Fitting a nanobody to a DUF4468 domain

How do you grip a surface that mixes acidic side chains, which prefer water or a counter-charge, with nonpolar patches that prefer to be covered? That was the problem posed by a site spanning helices, strands and loops of the DUF4468 domain-containing protein from Eudoraea. Every structure and outcome here was computed, and none was confirmed by experiment.

The target sequence: MLKTIIFFYLALMVFTGSAQRQENQKLVLSIYEYVEMLENKSDWDSIVEFQLLNYTSRGAHLSSFFEKDEIQKLSLKASGENTTLEKYFYLKDGKLIYFSEKSYDLPYNEGDEDKVPTRILDYETKCYFDEQRLFQQLEQDELNSNSTEIYLKEMGNSILEDLEHLKAAIIEKY

The starting nanobody: DVQLQASGGGSVQAGGSLRLSCVASQNLSDKWRLGWYRQVPGSQRERVALIIRGGANYAGSVEGRFTISRDNAKNSIYLQMNNLKPEDSAVYYCRAQGYDSYWGQGTQVTVSS

Here is the predicted structure of the unmutated complex.
């Protein structure tokens, strides 16, 4: 009796973990499709762009894309002395669903789009959110399976706090 | 700008331990991602460990052997490296990334069999 209950409980834990992984994969696909829709959109109600001079050592360019008075996408391109950083935030119903970041070594001059880039991609991260919680992160397109629950919570909170900071900067501009 | 000074490298036999230190020139916000990377000649840098606040993440090749930590009072980042293997030989770089990104100059780790 007791051994049977323990065995059944352990089997249930394994099944629940597998079901959660499949649910996460479906959610990631749904997020991907929504983000692709936003990337293909060209008829934004408004686009707000401005320079954040104190964001990094050489400043940052922020672009905010609106539909029906709601931010749908934020794009941030920042330059430091030896790096460039690109951040992308995608929102659905006012909530973050996807964040990506690219970091490059040896900053590239942003004013010359025709030059072959001399900068080297250092890393890329892709972060998937559900109800304001980071539930999956890919790094260099590989699942970050060695992450602790605490790591994902802290990373997710850091990204959400950064988003709120940028949203506040946009509001002050209006 | 943040300057990072890495130290603690050296030569050790396989199975040994080393502790790397990285001191920042100013306080590092707890929102910053702090990490250790390593590079052998002819290869790309490999991220070894990353910490944000109290959450740590490791490369699979070092999990269970290496521990990253931070001491905000000392503006310092550490990498405790245990059970070292010859494959761990590399130049180790610390990194601090917030709204901008900064690298240490590196410290050599050499593990002999």
């Amino acid at each position: 009796m007791l051994k049977t209950i323990i065995f059944f409980y352990l089997a249930l834990m394994v099944f629940t973990g597998s079901a959660q992984r499949q649910e996460n994969q479906k959610l990631v696909l749904s997020i991907y499709e929504y983000v692709e829709m936003l990337e293909n959109k060209s008829d934004w109600d408004s686009i707000v762009e401005f320079q954040l001079l104190n964001y990094t050592s050489r400043g940052a360019h922020l672009s905010s894309f609106f539909e029906k008075d709601e931010i749908q996408k934020l794009s941030l391109k920042a330059s430091g002395e030896n790096t460039t950083l690109e951040k992308y935030f995608y929102l659905k119903d006012g909530k973050l669903i996807y964040f990506s970041e690219k970091s490059y070594d040896l900053p590239y001059n942003e004013g010359d789009e025709d030059k072959v880039p001399t900068r080297i991609l250092d890393y890329e991260t892709k972060c998937y959110f559900d109800e304001q919680r980071l539930f999956q992160q890919l790094e260099q397109d590989e699942l970050n399976s060695n992450s602790t629950e605490i790591y994902l919570k802290e990373m997710g909170n850091s990204i959400l706090e950064d988003l709120e900071h940028l949203k506040a900067a946009i509001i002050e501009k209006y | 700008d943040v300057q990072l000074q890495a130290s603690g490298g050296g030569s050790v036999q396989a199975g040994g331990s080393l502790r790397l230190s990285c001191v920042a020139s100013q306080n590092l916000s707890d929102k910053w991602r702090l990490g250790w990377y390593r590079q052998v000649p002819g290869s790309q840098r490999e991220r070894v460990a990353l910490i944000i606040r109290g959450g740590a993440n490791y490369a699979g090749s070092v999990e269970g052997r290496f521990t990253i930590s931070r001491d905000n009072a000392k503006n310092s980042i550490y990498l405790q490296m245990n059970n070292l293997k010859p494959e761990d030989s590399a130049v180790y770089y610390c990194r601090a990334q917030g709204y901008d990104s900064y690298w240490g100059q590196g410290t050599q780790v050499t593990v002999s069999s």

Residues are numbered sequentially along each chain, without an antibody scheme. All swaps were in the nanobody, and each mutant was compared with the best design so far, the parent sequence.

The first mutant combined N57->D in CDR2 with D100->L in CDR3. N57 had hydrogen-bonded to target N144 and S147 and rested against Y151, while D100 had touched target T56 and hydrogen-bonded to S57. Computed binding went up, and both swaps were kept. D57 preserved the asparagine's contacts, and L100 spread across target T56, A78, S79 and T83. Covering that patch with a nonpolar side chain may have helped, though the swaps' effects could not be separated.

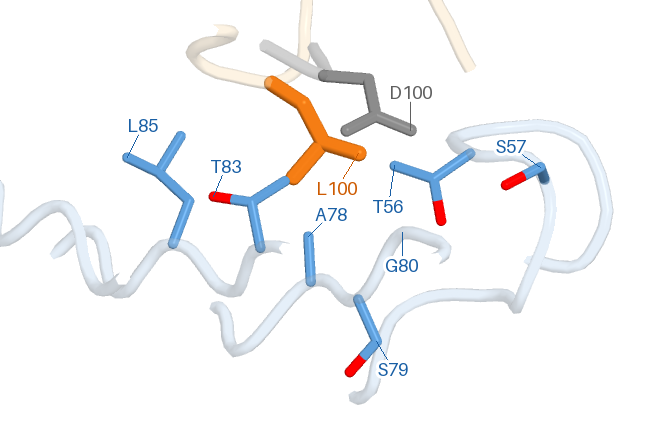
D100->L near target T56, A78, S79 and T83, with the old side chain gray, the new one orange and target residues blue. Here and below, any dashes link polar atoms that lie close in one sampled model; the text follows the consensus of the predictions, so the two can differ.

Next came G98->R in CDR3, where the glycine had only grazed target K87. The modelled interaction got much weaker. R98 made a backbone hydrogen bond to that lysine, but binder D57 lost its bond to target N144. Perhaps the loop had taken on a bulky, charged side chain without finding it a partner.

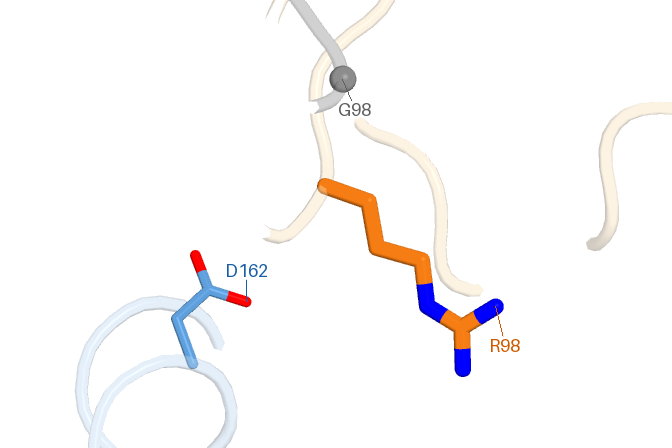
G98->R shown with target D162.

I52->H and G54->R arrived together in CDR2. I52 had lain against target Y151, E154 and M155, and G54 had just brushed target I150 and E154. The pair was predicted to be very harmful, and the nanobody could no longer be placed reliably. A polar ring replacing a nonpolar contact, or an arginine crowding the helix, could have been responsible.

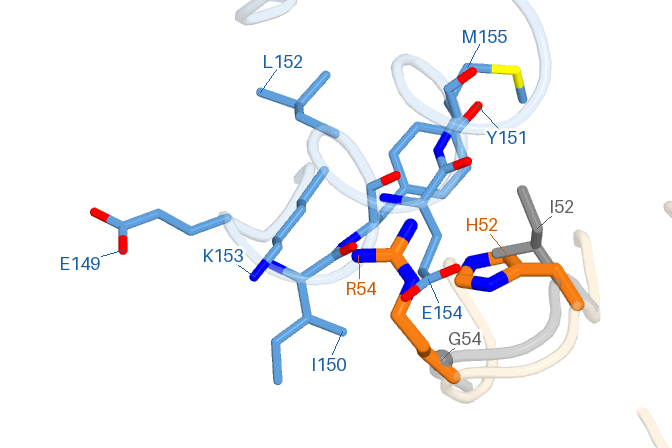
I52->H and G54->R overlaid on the earlier design's pose, near target I150, Y151, E154 and M155.

In CDR1, R33->F replaced an arginine that leaned on target M155. Computed binding went down. The ring reached target E154, M155 and S158, but binder I52 lost contact with target E154, and binder D57 with target N144. The new packing seemed to come at the expense of CDR2.

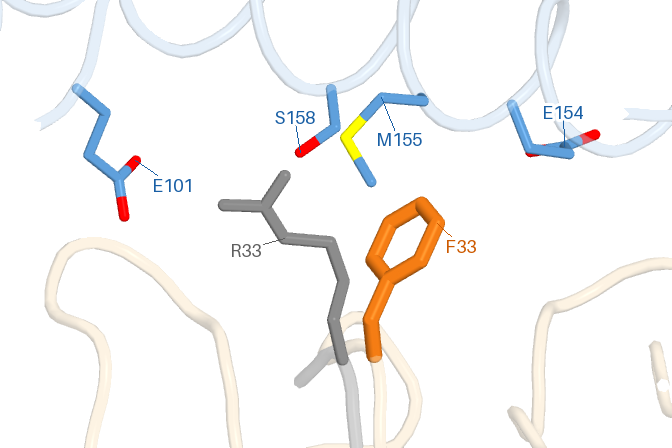
R33->F among target E101, E154, M155 and S158.

D57->E lengthened the acid that hydrogen-bonded to target N144 and S147. The modelled interaction got weaker. Glutamate stayed against target Y151 but traded those bonds for one to T148, suggesting that an extra methylene carried the carboxylate past its better partners.

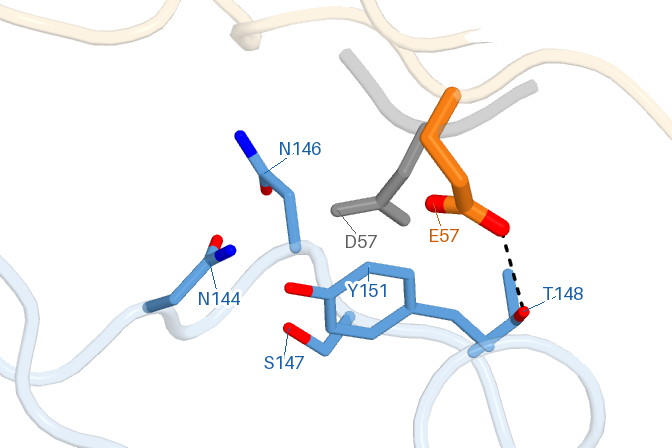
D57->E beside target N144, S147, T148 and Y151.

Another mutant paired G55->A in CDR2 with G98->R. G55 had no lasting contact, and G98 only skimmed target K87. Together they were predicted to be helpful, and both entered the parent sequence. A55 nestled against target I150, Y151 and E154, and R98 formed a salt bridge with target D162. Notice that this mutant differed from G98->R alone by a single methyl group. The alanine therefore made the difference in that background, probably by filling a gap against the helix. Whether the arginine added anything remained open.

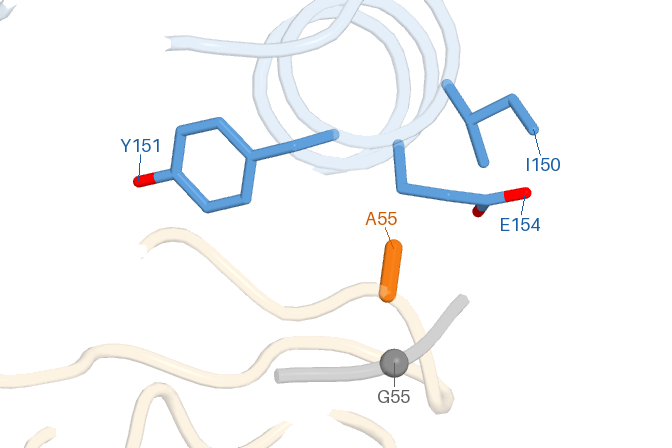
G55->A facing target I150, Y151 and E154.

K31->R changed a CDR1 lysine that had no stable partner in the parent sequence. Computed binding went down. R31 made only glancing contact with target E161, and binder R33 now sat near the similarly charged target K87. That repulsion may have mattered, but the contacts gave no firm explanation.

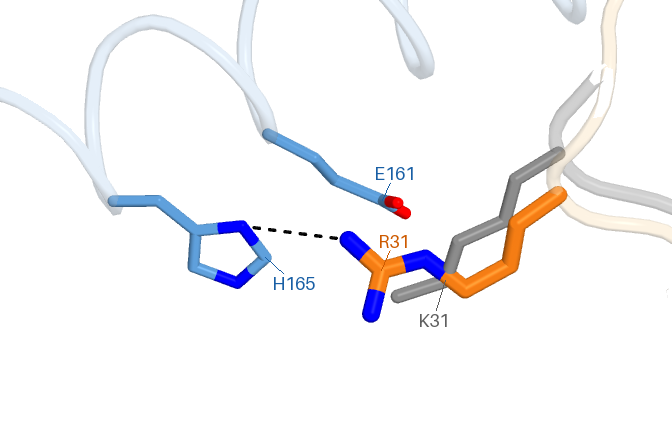
K31->R with target E161 and H165.

Y58->H in CDR2 was then tried with L100->F. Y58 had scarcely reached target N146, whereas L100 covered target T56, A78, S79, T83 and T84. The modelled interaction became far weaker. H58 remained peripheral, and F100 exchanged target T83 and T84 for L85, which binder Q97 stopped touching. The ring may have fitted the patch less well, but the histidine could not be cleared of blame.

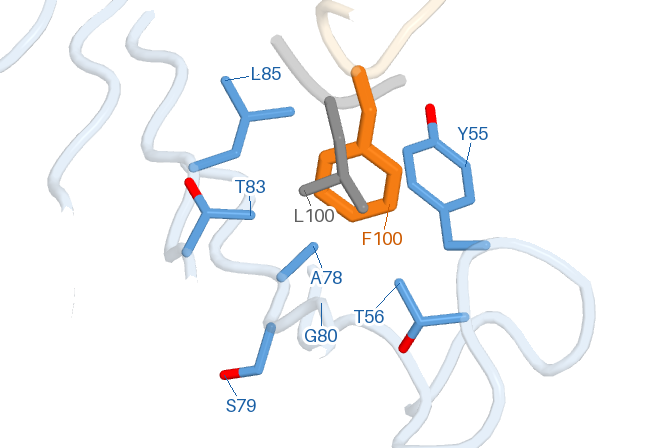
L100->F near target T56, A78, S79, T83 and L85.

The next mutant carried A55->G and, in CDR3, S101->P. The alanine had sat against target I150, Y151 and E154, and the serine had lightly touched target T83 and S103. Computed binding fell sharply. G55 hardly reached the helix, P101 met target T83 and L85, and binder R98 lost its salt bridge. This fitted the apparent value of the methyl group, although proline could also have strained CDR3.

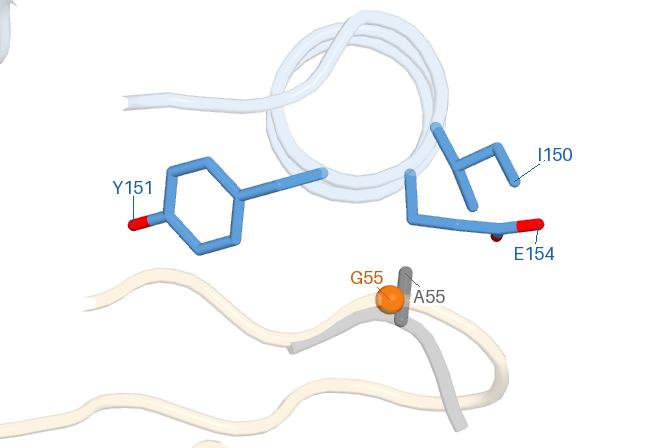
A55->G beside target I150, Y151 and E154.

R33->K came with D57->S. At this stage R33 formed a salt bridge with target E101 and touched M155, while D57 still bonded to target N144 and S147. These swaps were predicted to be strongly harmful. The lysine kept only target M155, and the serine only target Y151. Both shorter side chains probably fell short of their polar partners.

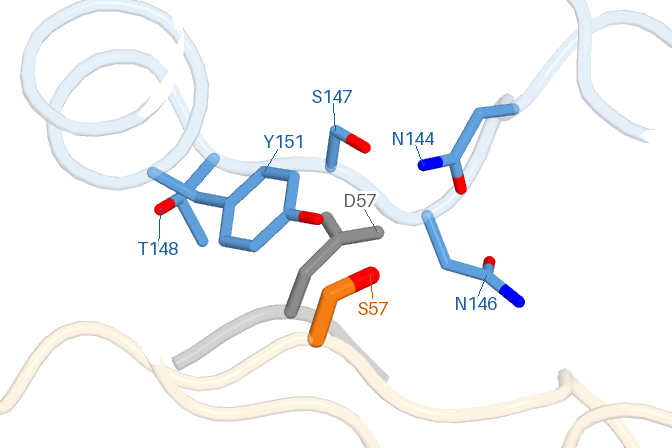
D57->S with target N144, S147 and Y151.

A55->L and L100->S altered the alanine against the target helix and the leucine on the patch around target A78. The modelled interaction got much weaker, with no dependable bound arrangement to inspect. Leucine may have been too large for the first site, serine too small for the second, or both.

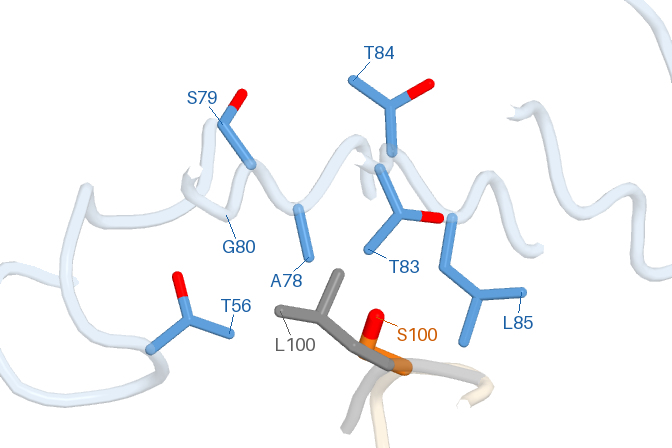
L100->S overlaid on the earlier design's pose, near target T56, A78, S79 and T83.

Then came A59->T in CDR2, with L100->I. A59 had lain at the fringe of target N146, and L100 on its usual patch. Computed binding stayed about level, so the parent sequence stood. T59 brushed target N144, and I100 kept target T56, A78 and S79 while trading T83 and T84 for L85. Phenylalanine had made the same trade, so those lost contacts alone seemed unlikely to explain that earlier mutant's fall.

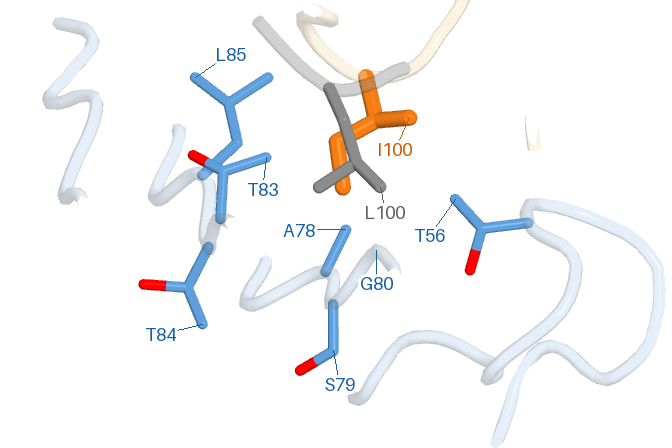
L100->I among target T56, A78, S79, T83, T84 and L85.

L28->I changed a CDR1 residue with no persistent target contact. It was predicted to be harmless, but offered no gain and was not kept. Isoleucine found no partner either, as one might expect away from the interface.

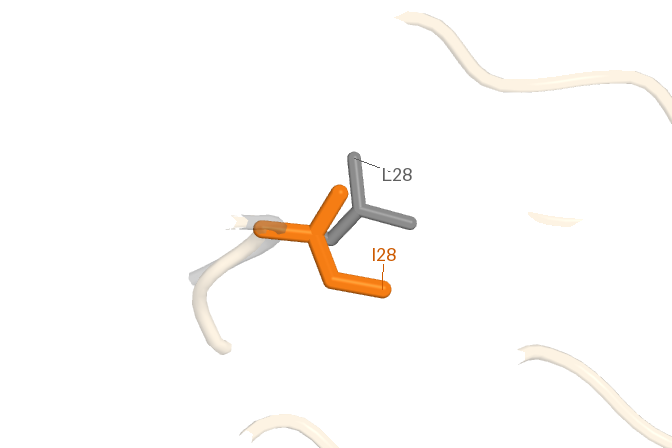
L28->I, with no target residue close enough to draw.

L100->Y returned to the leucine lying across target T56, A78, S79, T83 and T84. The modelled interaction got stronger, and this mutant became the parent sequence. Tyrosine lay against target T56, A78, S79, G80 and L85, and hydrogen-bonded to the backbone of G80 and to both backbone and side chain of T83. Its ring presumably covered the patch while its hydroxyl satisfied the polar rim, which leucine could not do. In the framework, binder R45 also gained a salt bridge to target D122.

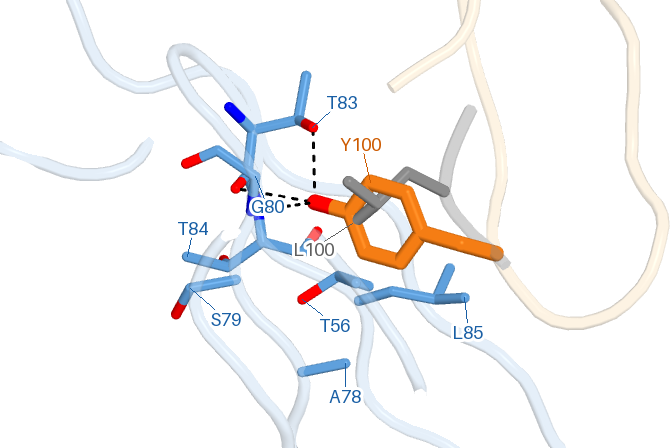
L100->Y with target T56, A78, S79, G80, T83 and L85.

R53->Q in CDR2 was combined with Y99->F in CDR3. R53 had formed salt bridges with target E154 and E161. Y99 had rested against target Y55, D162 and H165, with backbone hydrogen bonds to Y55 and K87. Computed binding hardly moved, and neither swap was retained. F99 kept all those contacts, so the hydroxyl appeared dispensable here. Q53 lost the salt bridges, though a new one between binder K31 and target E161 may have compensated.

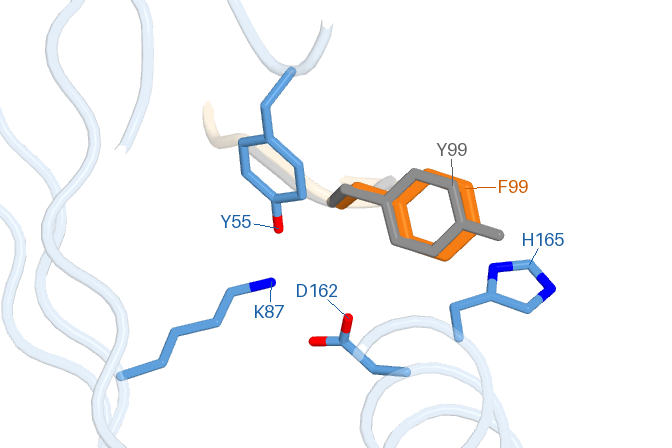
Y99->F beside target Y55, K87, D162 and H165.

Y100->R replaced the ring that covered the target's A78 patch and bonded to its G80 and T83. Computed binding dropped steeply. Arginine touched only target Y55 and T56, and the hydrogen bonds were gone. A flexible, charged chain apparently suited this uncharged patch poorly.

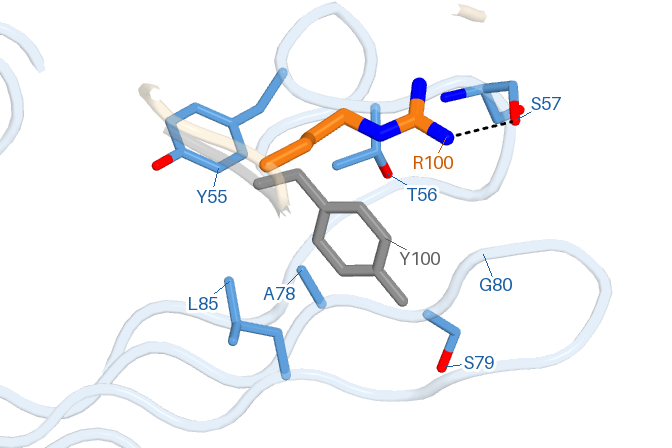
Y100->R near target Y55, T56, A78, G80 and L85.

D57->R and Y100->R together changed the aspartate bonded to target N144 and S147 and the tyrosine bonded to target G80 and T83. The combination was predicted to be severely harmful, and no trustworthy complex emerged. D57 had been near the acidic target E139, yet reversing its charge brought no rescue. Since Y100->R was already very damaging alone, this said little about position 57.

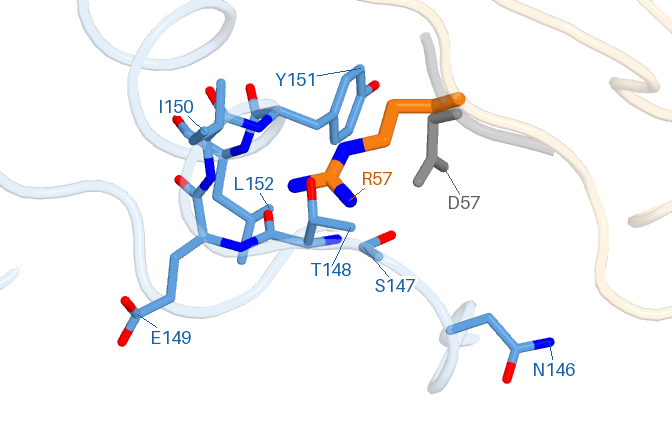
D57->R overlaid on the earlier design's pose, near target N146, S147, T148 and Y151.

K31->Q and R53->K involved a lysine with no regular contact and the arginine paired with target E154 and E161. The modelled interaction was essentially unchanged, and the parent sequence stayed. Q31 grazed target E161, and K53 lay against target E154 without either salt bridge. Those bridges again seemed to contribute little, perhaps because water competed for the charges.

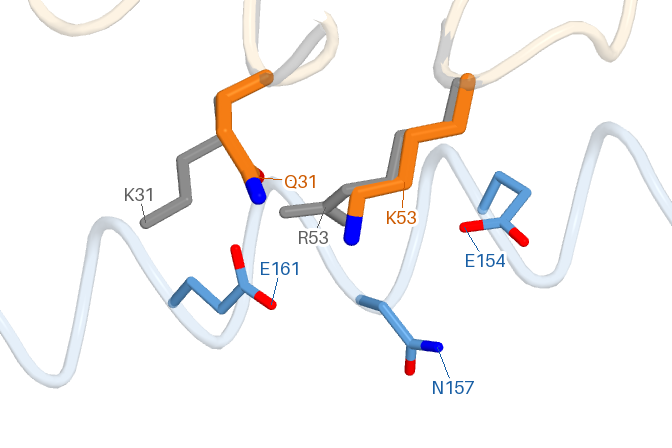
R53->K and K31->Q with target E154, N157 and E161.

The best design overall was thus the L100->Y mutant, which differed from the start by G55->A, N57->D, G98->R and D100->Y. Its computed binding was far stronger than the starting nanobody's, and its interface was predicted with confidence.

Its sequence: DVQLQASGGGSVQAGGSLRLSCVASQNLSDKWRLGWYRQVPGSQRERVALIIRGAADYAGSVEGRFTISRDNAKNSIYLQMNNLKPEDSAVYYCRAQRYYSYWGQGTQVTVSS

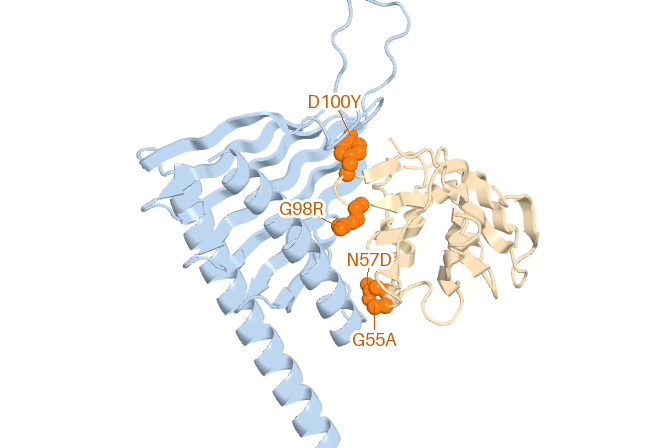
The whole final complex, with the target pale blue, the binder pale orange and the side chains that differ from the start as orange spheres.

So what did this target want? In CDR3, the predictions favored tyrosine at binder position 100, covering the patch around target A78 and hydrogen-bonding to its edge, next to an aromatic ring at 99 that seemed not to need a hydroxyl. In CDR2, they favored a small alanine at 55 and a nonpolar isoleucine at 52 against the helix bearing target Y151, with an aspartate-sized polar group at 57 to reach target N144 and S147. Arginine remained the best residue tried at binder position 33, while 28, 53 and 59 tolerated the swaps they received.

The predictions argued against arginine at binder positions 100 and 31, phenylalanine at 33, glutamate at 57, and arginine at 98 without alanine at 55. Paired swaps also cast doubt on bulky residues at 54 and 55. For all the acidic residues on this surface, the predictions favored close fit and well-placed hydrogen bonds over added positive charge.